# A minibinder against peptide deformylase

The starting design is a helical minibinder of 63 residues, set against peptide deformylase from Alphaproteobacteria. Every structure and binding outcome here is computed, not measured.

Target: MASYASQKYEGILTCDDDEENILRTPTSFLDRKDWGIARLTIEKLRTVRNNVLKGGAGLAAPQIGILLPIFIYTPNRTTEGLIDVINPSFEPLEKQTVDGYEACFSEPFRCTRLTRWKAIKCRYQDLTGQWQDVILKDFAAKVFQHEMDHFQGKLTVDHPSAKTETFAEEQAFKDYMNKVLQDDSKTYEAS

Starting design: MTEEEKLRYLLAFIKVKDRKKFKRYAKMYKSGKITFDEFLKLVKPYADDPKLFEKFIKYIKSQ

A model of the two together, with the target as the first chain:
């Protein structure tokens, strides 16, 4: 489930209002001794995603002003399927790439076409600090790579191959997003 | 956790419309006009999730 922003959401930093440049600042590895803040950060992310955004495939801590390598995402597109991800890394499983459309709650009225690895091998810690090793493909791989960019201080518009459409009018943006999201949905169902 | 990191994290728990008030109180704290505890009491009414804010305060004070 790709999500797009046709408004400024409360508590979400955007490329248009990030005065402290948080979205463009890399995160650092979270030490196990600081796990108390990881738990609180994830609780905040889940609250914002569920109550403010009321949806969305993923949300990273820098988007709510917290410079920690923490995000939540749902590889199965449901709220019940939200997964907590701490200190993630990944590598391509295969050399195959796909071009696709992405949007971001931190990039209102924008949609970017860019290239991602089709499949990745991921490693991250859960809330107990236990390491998880997961293979992700298609939609889930795209979301994971998208959220990882936030930890590098990188937005979708920053990719070398990025082709970004920016809209001034809400209805034109929604019409465009409905079209491109429908195409992405068909791709994800094949995984 | 640095002083600046603590203030940045606290700001994330404040209602967006009240963040300017938070920043004014933060300046008073950093300049020594009020204590950290006085600062926390002043900004607490502006938390967007009071229970989560209290959990975060408890964590900060246990460090």
């Amino acid at each position: 489930m790709a999500s797009y922003a046709s408004q400024k959401y409360e508590g979400i930093l955007t490329c248009d209002d990030d005065e402290e440049n948080i979205l463009r600042t890399p995160t650092s590895f979270l030490d196990r001794k600081d796990w108390g803040i990881a738990r609180l950060t994830i609780e905040k992310l889940r609250t914002v995603r569920n109550n403010v955004l009321k949806g969305g495939a993923g949300l990273a801590a820098p988007q709510i002003g917290i410079l920690l390598p923490i995000f939540i995402y749902t590889p199965n597109r449901t709220t019940e399927g939200l997964i907590d991800v701490i200190n993630p890394s990944f590598e391509p499983l295969e050399k195959q790439t796909v071009d696709g459309y992405e949007a971001c709650f931190s990039e209102p009225f924008r949609c970017t076409r860019l290239t991602r690895w089709k499949a990745i091998k991921c490693r991250y810690q859960d809330l107990t600090g236990q390491w998880q090793d997961v293979i992700l493909k298609d939609f889930a791989a795209k979301v994971f790579q998208h959220e990882m960019d936030h930890f590098q201080g990188k937005l979708t518009v920053d990719h070398p191959s990025a082709k970004t459409e920016t809209f001034a009018e809400e209805q034109a943006f929604k019409d465009y997003m409905n079209k491109v999201l429908q195409d992405d949905s068909k791709t994800y169902e094949a995984s | 956790m640095t002083e600046e990191e603590k203030l940045r994290y606290l700001l994330a728990f404040i209602k967006v419309k009240d963040r300017k008030k938070f920043k004014r109180y933060a300046k008073m704290y950093k300049s020594g006009k009020i204590t950290f505890d006085e600062f926390l009491k002043l900004v607490k009414p502006y938390a967007d999730d009071p229970k989560l804010f209290e959990k975060f305060i408890k964590y900060i004070k246990s460090q």

Residues belong to the binder unless marked as the target's. On helix 1, Y9 rests against target I37, I66 and L68, A12 meets target I66 and makes a backbone hydrogen bond to target K44, and F13 leans on that lysine. V16, on helix 2, touches target E10, while loop residue D48 forms a salt bridge with target K44. Helix 4 lays L52, K55, F56 and Y59 along the target's G36 to K44 stretch.

Each trial makes replacements in the reference, the best design so far.

## Helix 4 and the start of helix 2

Trial 1. F13 touches target K44, V16 target E10, and Y59 target G36, I37 and L40. Does F13Y+V16N+Y59L leave predicted affinity intact?

Prediction: It actually rises sharply, and this variant becomes the reference. Y13 and L59 keep their predecessors' partners. N16 hydrogen-bonds to the backbone of target Y9 and G11, and through its own backbone to target E10. An amide can pair with exposed loop backbone as valine cannot, which plausibly explains the gain, though no replacement is isolated.

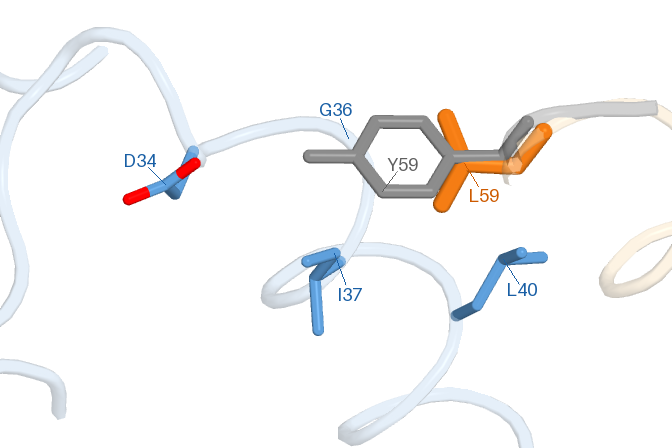
Y59L beside target G36, I37 and L40, with the old side chain gray, the new one orange and target residues blue. Dashes in these pictures mark polar contacts in a single prediction; the discussion ignores those that don't recur across predictions.

Trial 2. On helix 4, L52 lies against target E43 and K44, F56 against target L40, and L59 against target G36, I37 and L40. Up, down or flat: how does L52M+F56W+L59E affect predicted binding?

Prediction: Down. M52 keeps only target E43, W56 adds target I37, and E59 brings a charge to leucine's nonpolar patch. Shielding that carboxylate from water may be costly. Hydrogen bonds from A12 to target K44 and N16 to target Y9 also vanish.

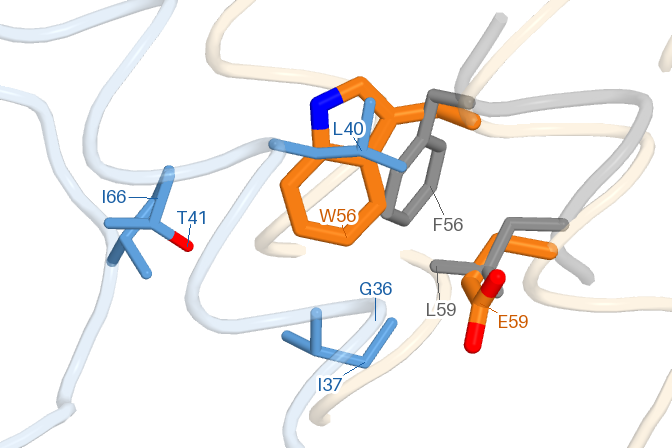
L59E and F56W near target G36, I37 and L40.

Trial 3. N16 bonds to the target's Y9 to G11 loop, and L59 covers target G36, I37 and L40. Would one anticipate N16L+L59I to bind less well than the reference?

Prediction: Yes, much weaker binding is anticipated. I59 keeps the same neighbours, but L16 has no lasting contact. The binder shifts, gaining hydrogen bonds to target D34 and T41 while losing the A12 contacts and K23's salt bridge to target E19. Removing the amide probably releases an anchor.

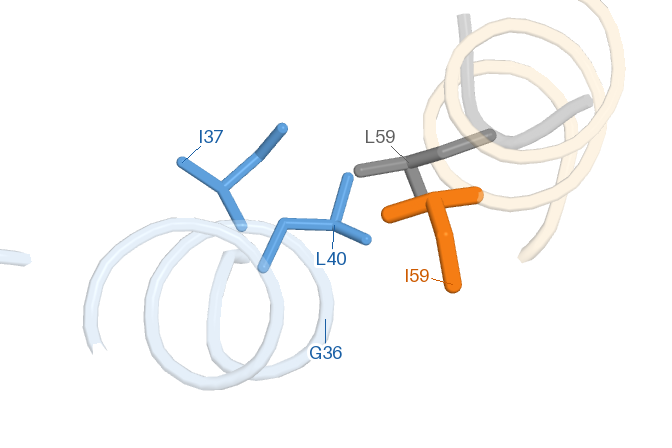
L59I beside target G36, I37 and L40.

## Helix 1 and the turn after it

Trial 4. R8 rests on target I22, and A12 sits against target I66 with its backbone bonded to target K44. For predicted binding, is R8W+A12R an upgrade or a downgrade?

Prediction: A large downgrade. Both new side chains press on target G65 and I66, and R12 adds a salt bridge to target E20 and a hydrogen bond to target G65. However, Y9 leaves target L68 and N16 loses its bonds to target Y9 and G11. The extra bulk seems to displace more useful contacts.

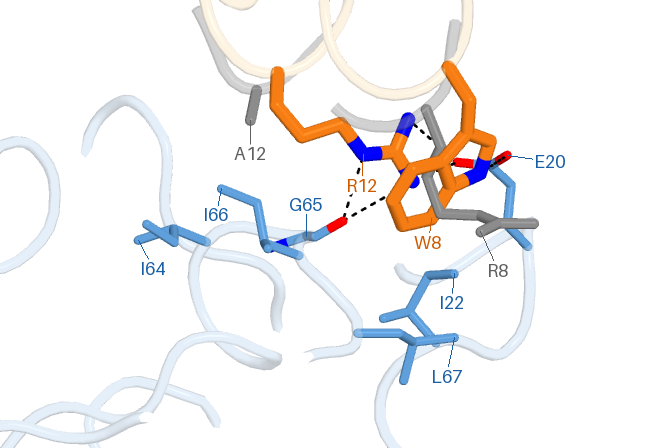
A12R and R8W near target E20, I22, G65 and I66.

Trial 5. I14, in a loop, grazes target E10, while R19, on helix 2, brushes target G11 and L13. Is predicted affinity preserved with I14G+R19F?

Prediction: No, it drops steeply. G14 makes no stable contact and F19 only skims target E20. The binder moves, and N16 parts from target Y9 and E10. Glycine's flexibility may loosen the turn that positions N16, although F19 could also contribute.

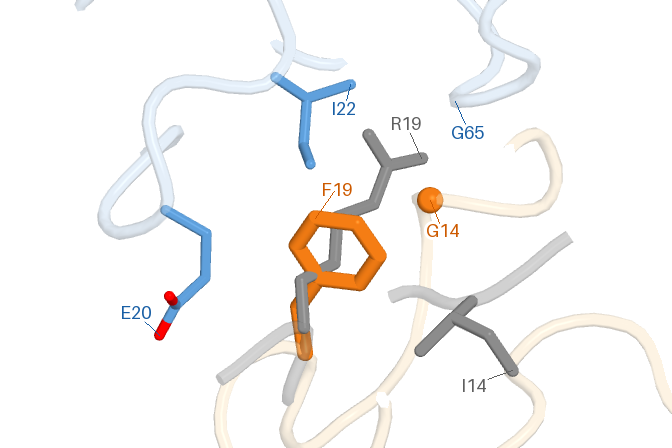
R19F and I14G, with the old binder laid onto the new pose, and target E20, I22 and G65.

Trial 6. Y9 nestles among target I37, I66 and L68, and I14 just reaches target E10. Does Y9R+I14A send predicted binding up, down or nowhere?

Prediction: Far down. The binder adopts a different pose, with R9 against target L67 and A14 out of steady contact. A charged, flexible arginine is probably a poor substitute for a ring among aliphatic side chains, but shrinking I14 may matter too.

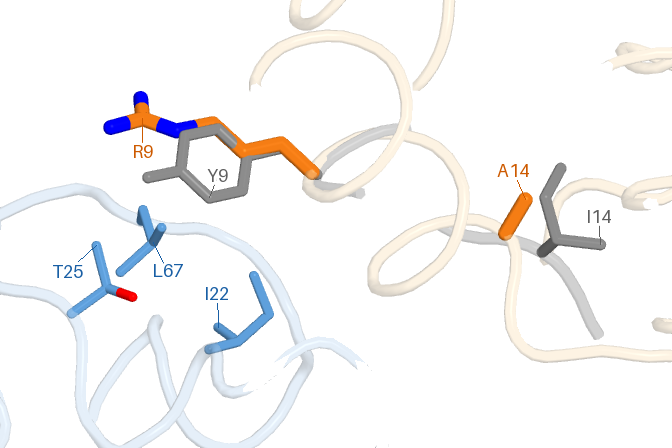
Y9R and I14A, with the old binder laid onto the new pose, and target I22, T25 and L67.

## Helix 4 and positions away from the target

Trial 7. F22, on helix 2, has no regular partner on the target, while L59 covers target G36, I37 and L40. Should we expect F22Y+L59Y to bind less well than the reference?

Prediction: No, better binding is expected, and both replacements enter the reference. Y22 stays off the interface, and the restored Y59 meets the same residues as leucine. L52 gains target T47 and K55 settles against target E43, while K55 and F56 leave target L40 and M1 leaves target I37. Helix 4 may sit more favorably, though either replacement could be responsible.

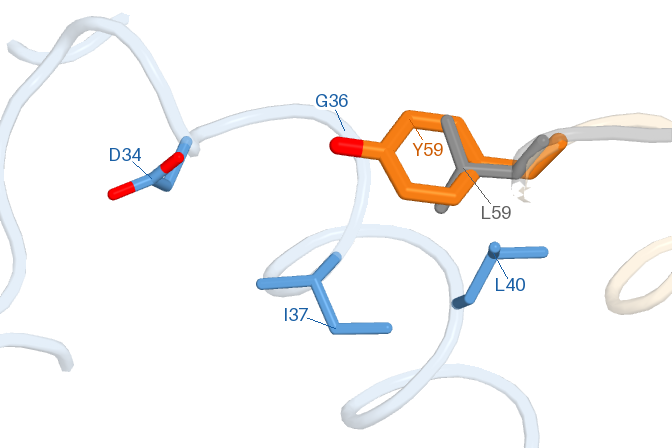
L59Y beside target G36, I37 and L40.

Trial 8. Neither L11 on helix 1 nor F53 on helix 4 steadily touches the target. Is L11W+F53Y a predicted upgrade or downgrade?

Prediction: A large downgrade, with a pose too uncertain to read contacts from. Larger side chains might disturb the binder's own fold, but that is conjecture.

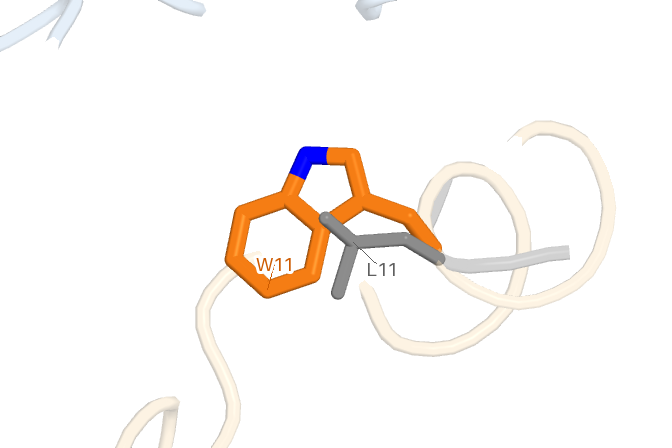
L11W, with the variant laid onto the earlier design's pose and no target residue close enough to draw.

Trial 9. E5 on helix 1 and K30 on helix 2 lack lasting target contacts, whereas L52 lies against target E43, K44 and T47. Does E5Q+K30R+L52E leave predicted affinity intact?

Prediction: Yes, it is about the same, and the reference stays. Q5 and R30 remain uninvolved. E52 forms a salt bridge with target K44 and a hydrogen bond with target T47, perhaps trading leucine's packing for polar contacts of similar worth.

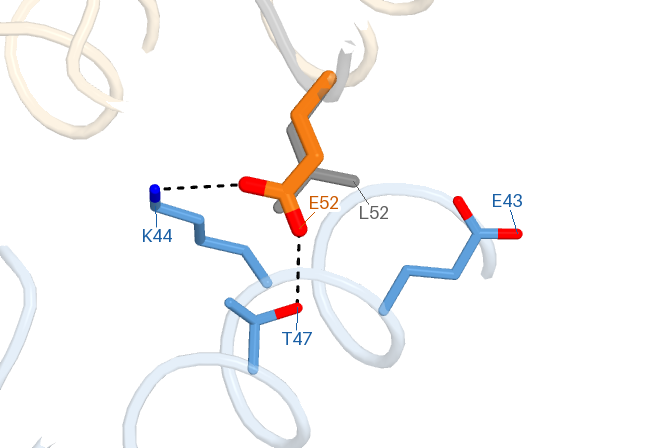
L52E beside target E43, K44 and T47.

Trial 10. R8 brushes target I22 and G65, loop residue K15 grazes target E10, and K23 on helix 2 forms a salt bridge with target E19. Up, down or flat: where does R8E+K15Y+K23V take predicted binding?

Prediction: Down. E8 skims target G65 and Y15 rests on target E10, but V23 loses the salt bridge. Removing three positive charges and adding a negative one probably suits these acidic target loops poorly.

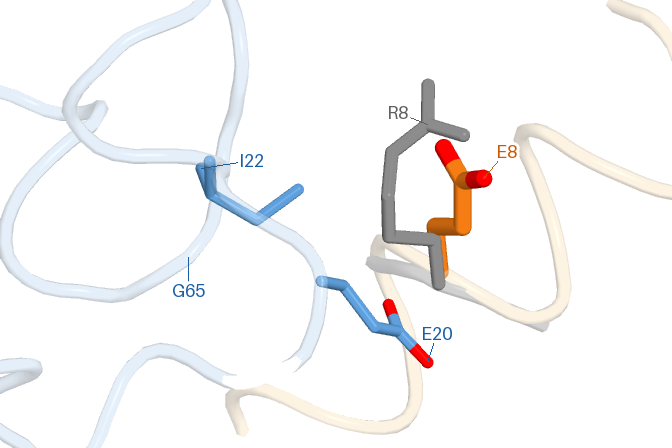
R8E near target E20, I22 and G65.

Trial 11. L42, on helix 3, makes no consistent target contact, and F56 leans on target I37. Would one anticipate weaker binding from L42K+F56L?

Prediction: No, stronger binding is anticipated, and this variant is the new reference. K42 stays off the interface, and L56 only lightly touches target I37 and L40. The contacts do not explain the gain.

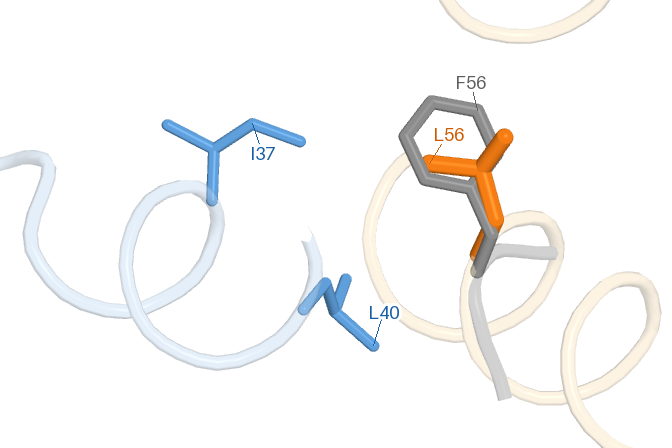
F56L beside target I37 and L40.

## The target's loops and hydrophobic patch

Trial 12. R8 grazes target I22, G65 and L67, K15 target E10, and L56 target I37 and L40. For predicted binding, is R8K+K15L+L56Q an upgrade or a downgrade?

Prediction: A large downgrade. K8 and L15 have no steady partners, and Q56 hydrogen-bonds to the backbone of target L67. The binder shifts and Y9 loses target L68. A polar group at 56 may favor a poorer placement, though the other replacements could share the blame.

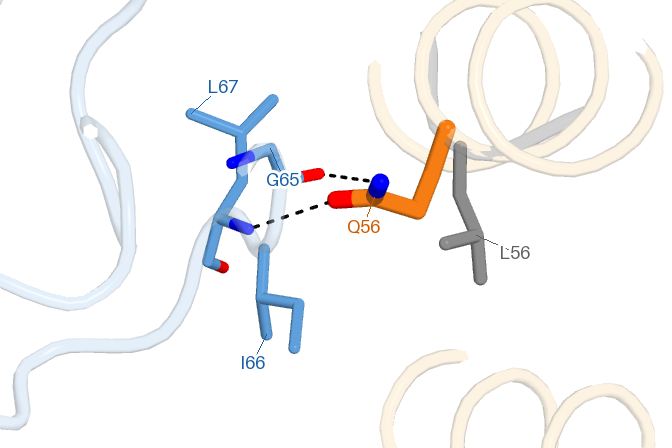
L56Q near target G65, I66 and L67, with the old binder laid onto the new pose.

Trial 13. N16 hydrogen-bonds to target Y9, E10 and G11, and L52 meets target E43, K44 and T47. Does predicted affinity hold with N16V+L52E?

Prediction: No, it falls sharply. E52 again pairs with target K44 and T47, while V16 touches target E10 without any hydrogen bonds. Since L52E was tolerated alongside other replacements in trial 9, losing asparagine is the likelier cause.

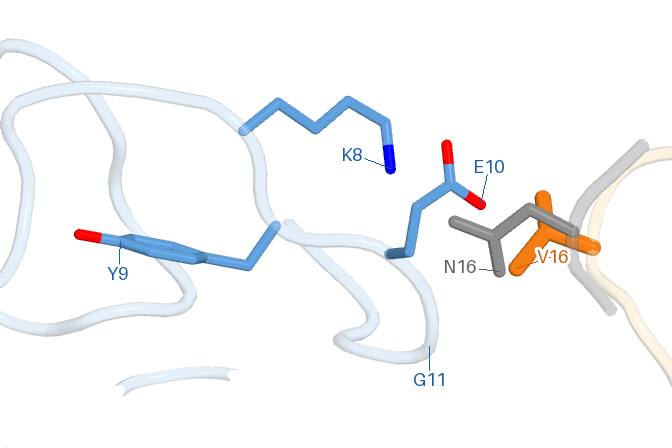
N16V beside target Y9, E10 and G11.

Trial 14. N16 holds the target's Y9 to G11 loop, and Y59 covers target G36, I37 and L40. Up, down or flat: what does N16V+Y59F do to predicted binding?

Prediction: Down, by a wide margin. F59 keeps tyrosine's neighbours and Y13 gains a hydrogen bond to the backbone of target L40, but V16 again lacks the loop bonds. Every variant that removes N16 fares much worse, strengthening the case for its amide.

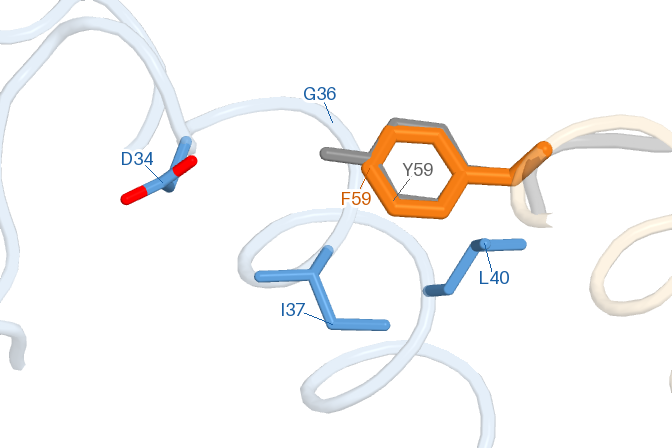
Y59F beside target G36, I37 and L40.

Trial 15. R8 brushes target I22, G65 and L67, and K23 forms salt bridges with target E19 and E20. Should R8Q+K23H be expected to bind less well than the reference?

Prediction: No, comparable binding is expected, and the reference is kept. Q8 makes the same light contacts, and H23 hydrogen-bonds to target E20. Polar side chains apparently suffice here without a full positive charge.

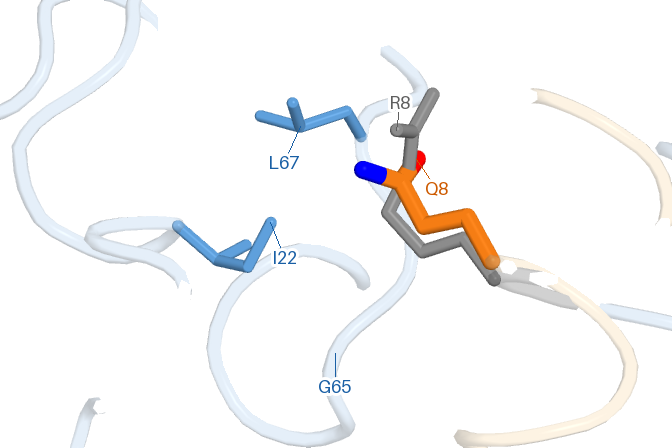
R8Q near target I22, G65 and L67.

## What this target wants from a binder

The best design comes from trial 11 and differs from the start by F13Y+V16N+F22Y+L42K+F56L. It is predicted to bind far better, with a confidently modelled interface.

Final design: MTEEEKLRYLLAYIKNKDRKKYKRYAKMYKSGKITFDEFLKKVKPYADDPKLFEKLIKYIKSQ

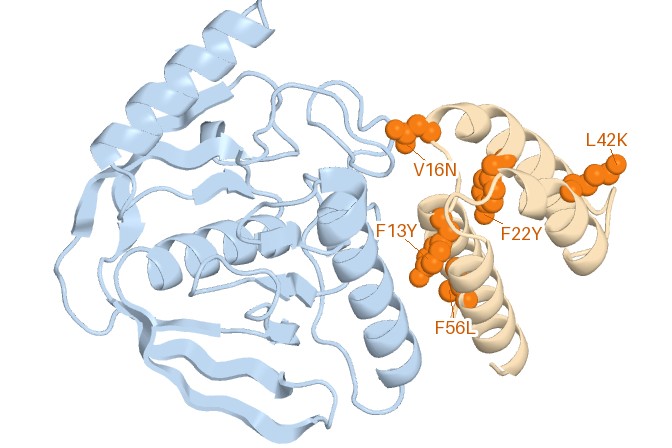
The final complex, with the target pale blue, the binder pale orange and side chains that differ from the start as orange spheres.

The predictions most consistently favor asparagine at 16, bonded to the backbone of the target's Y9 to G11 loop. They also favor covering the target's hydrophobic patch, with Y9 against target I37, I66 and L68, a small A12 against target I66, and tyrosine or leucine at 59 over target G36, I37 and L40. Leucine suffices at 56.

Around target E43 and K44, the favored design keeps Y13, the salt-bridging D48 and K55, and leucine at 52, where glutamate also appears tolerable. Position 23 seems to need a positive or hydrogen-bonding side chain for target E19 and E20.

The predictions disfavor nonpolar residues at 16, bulk at 8 and 12, charge at 9 or 59, shrinking I14, enlarging L11 and F53, and stripping positive charge wholesale near the acidic loops. Because replacements always came in groups, each of these lessons remains an inference.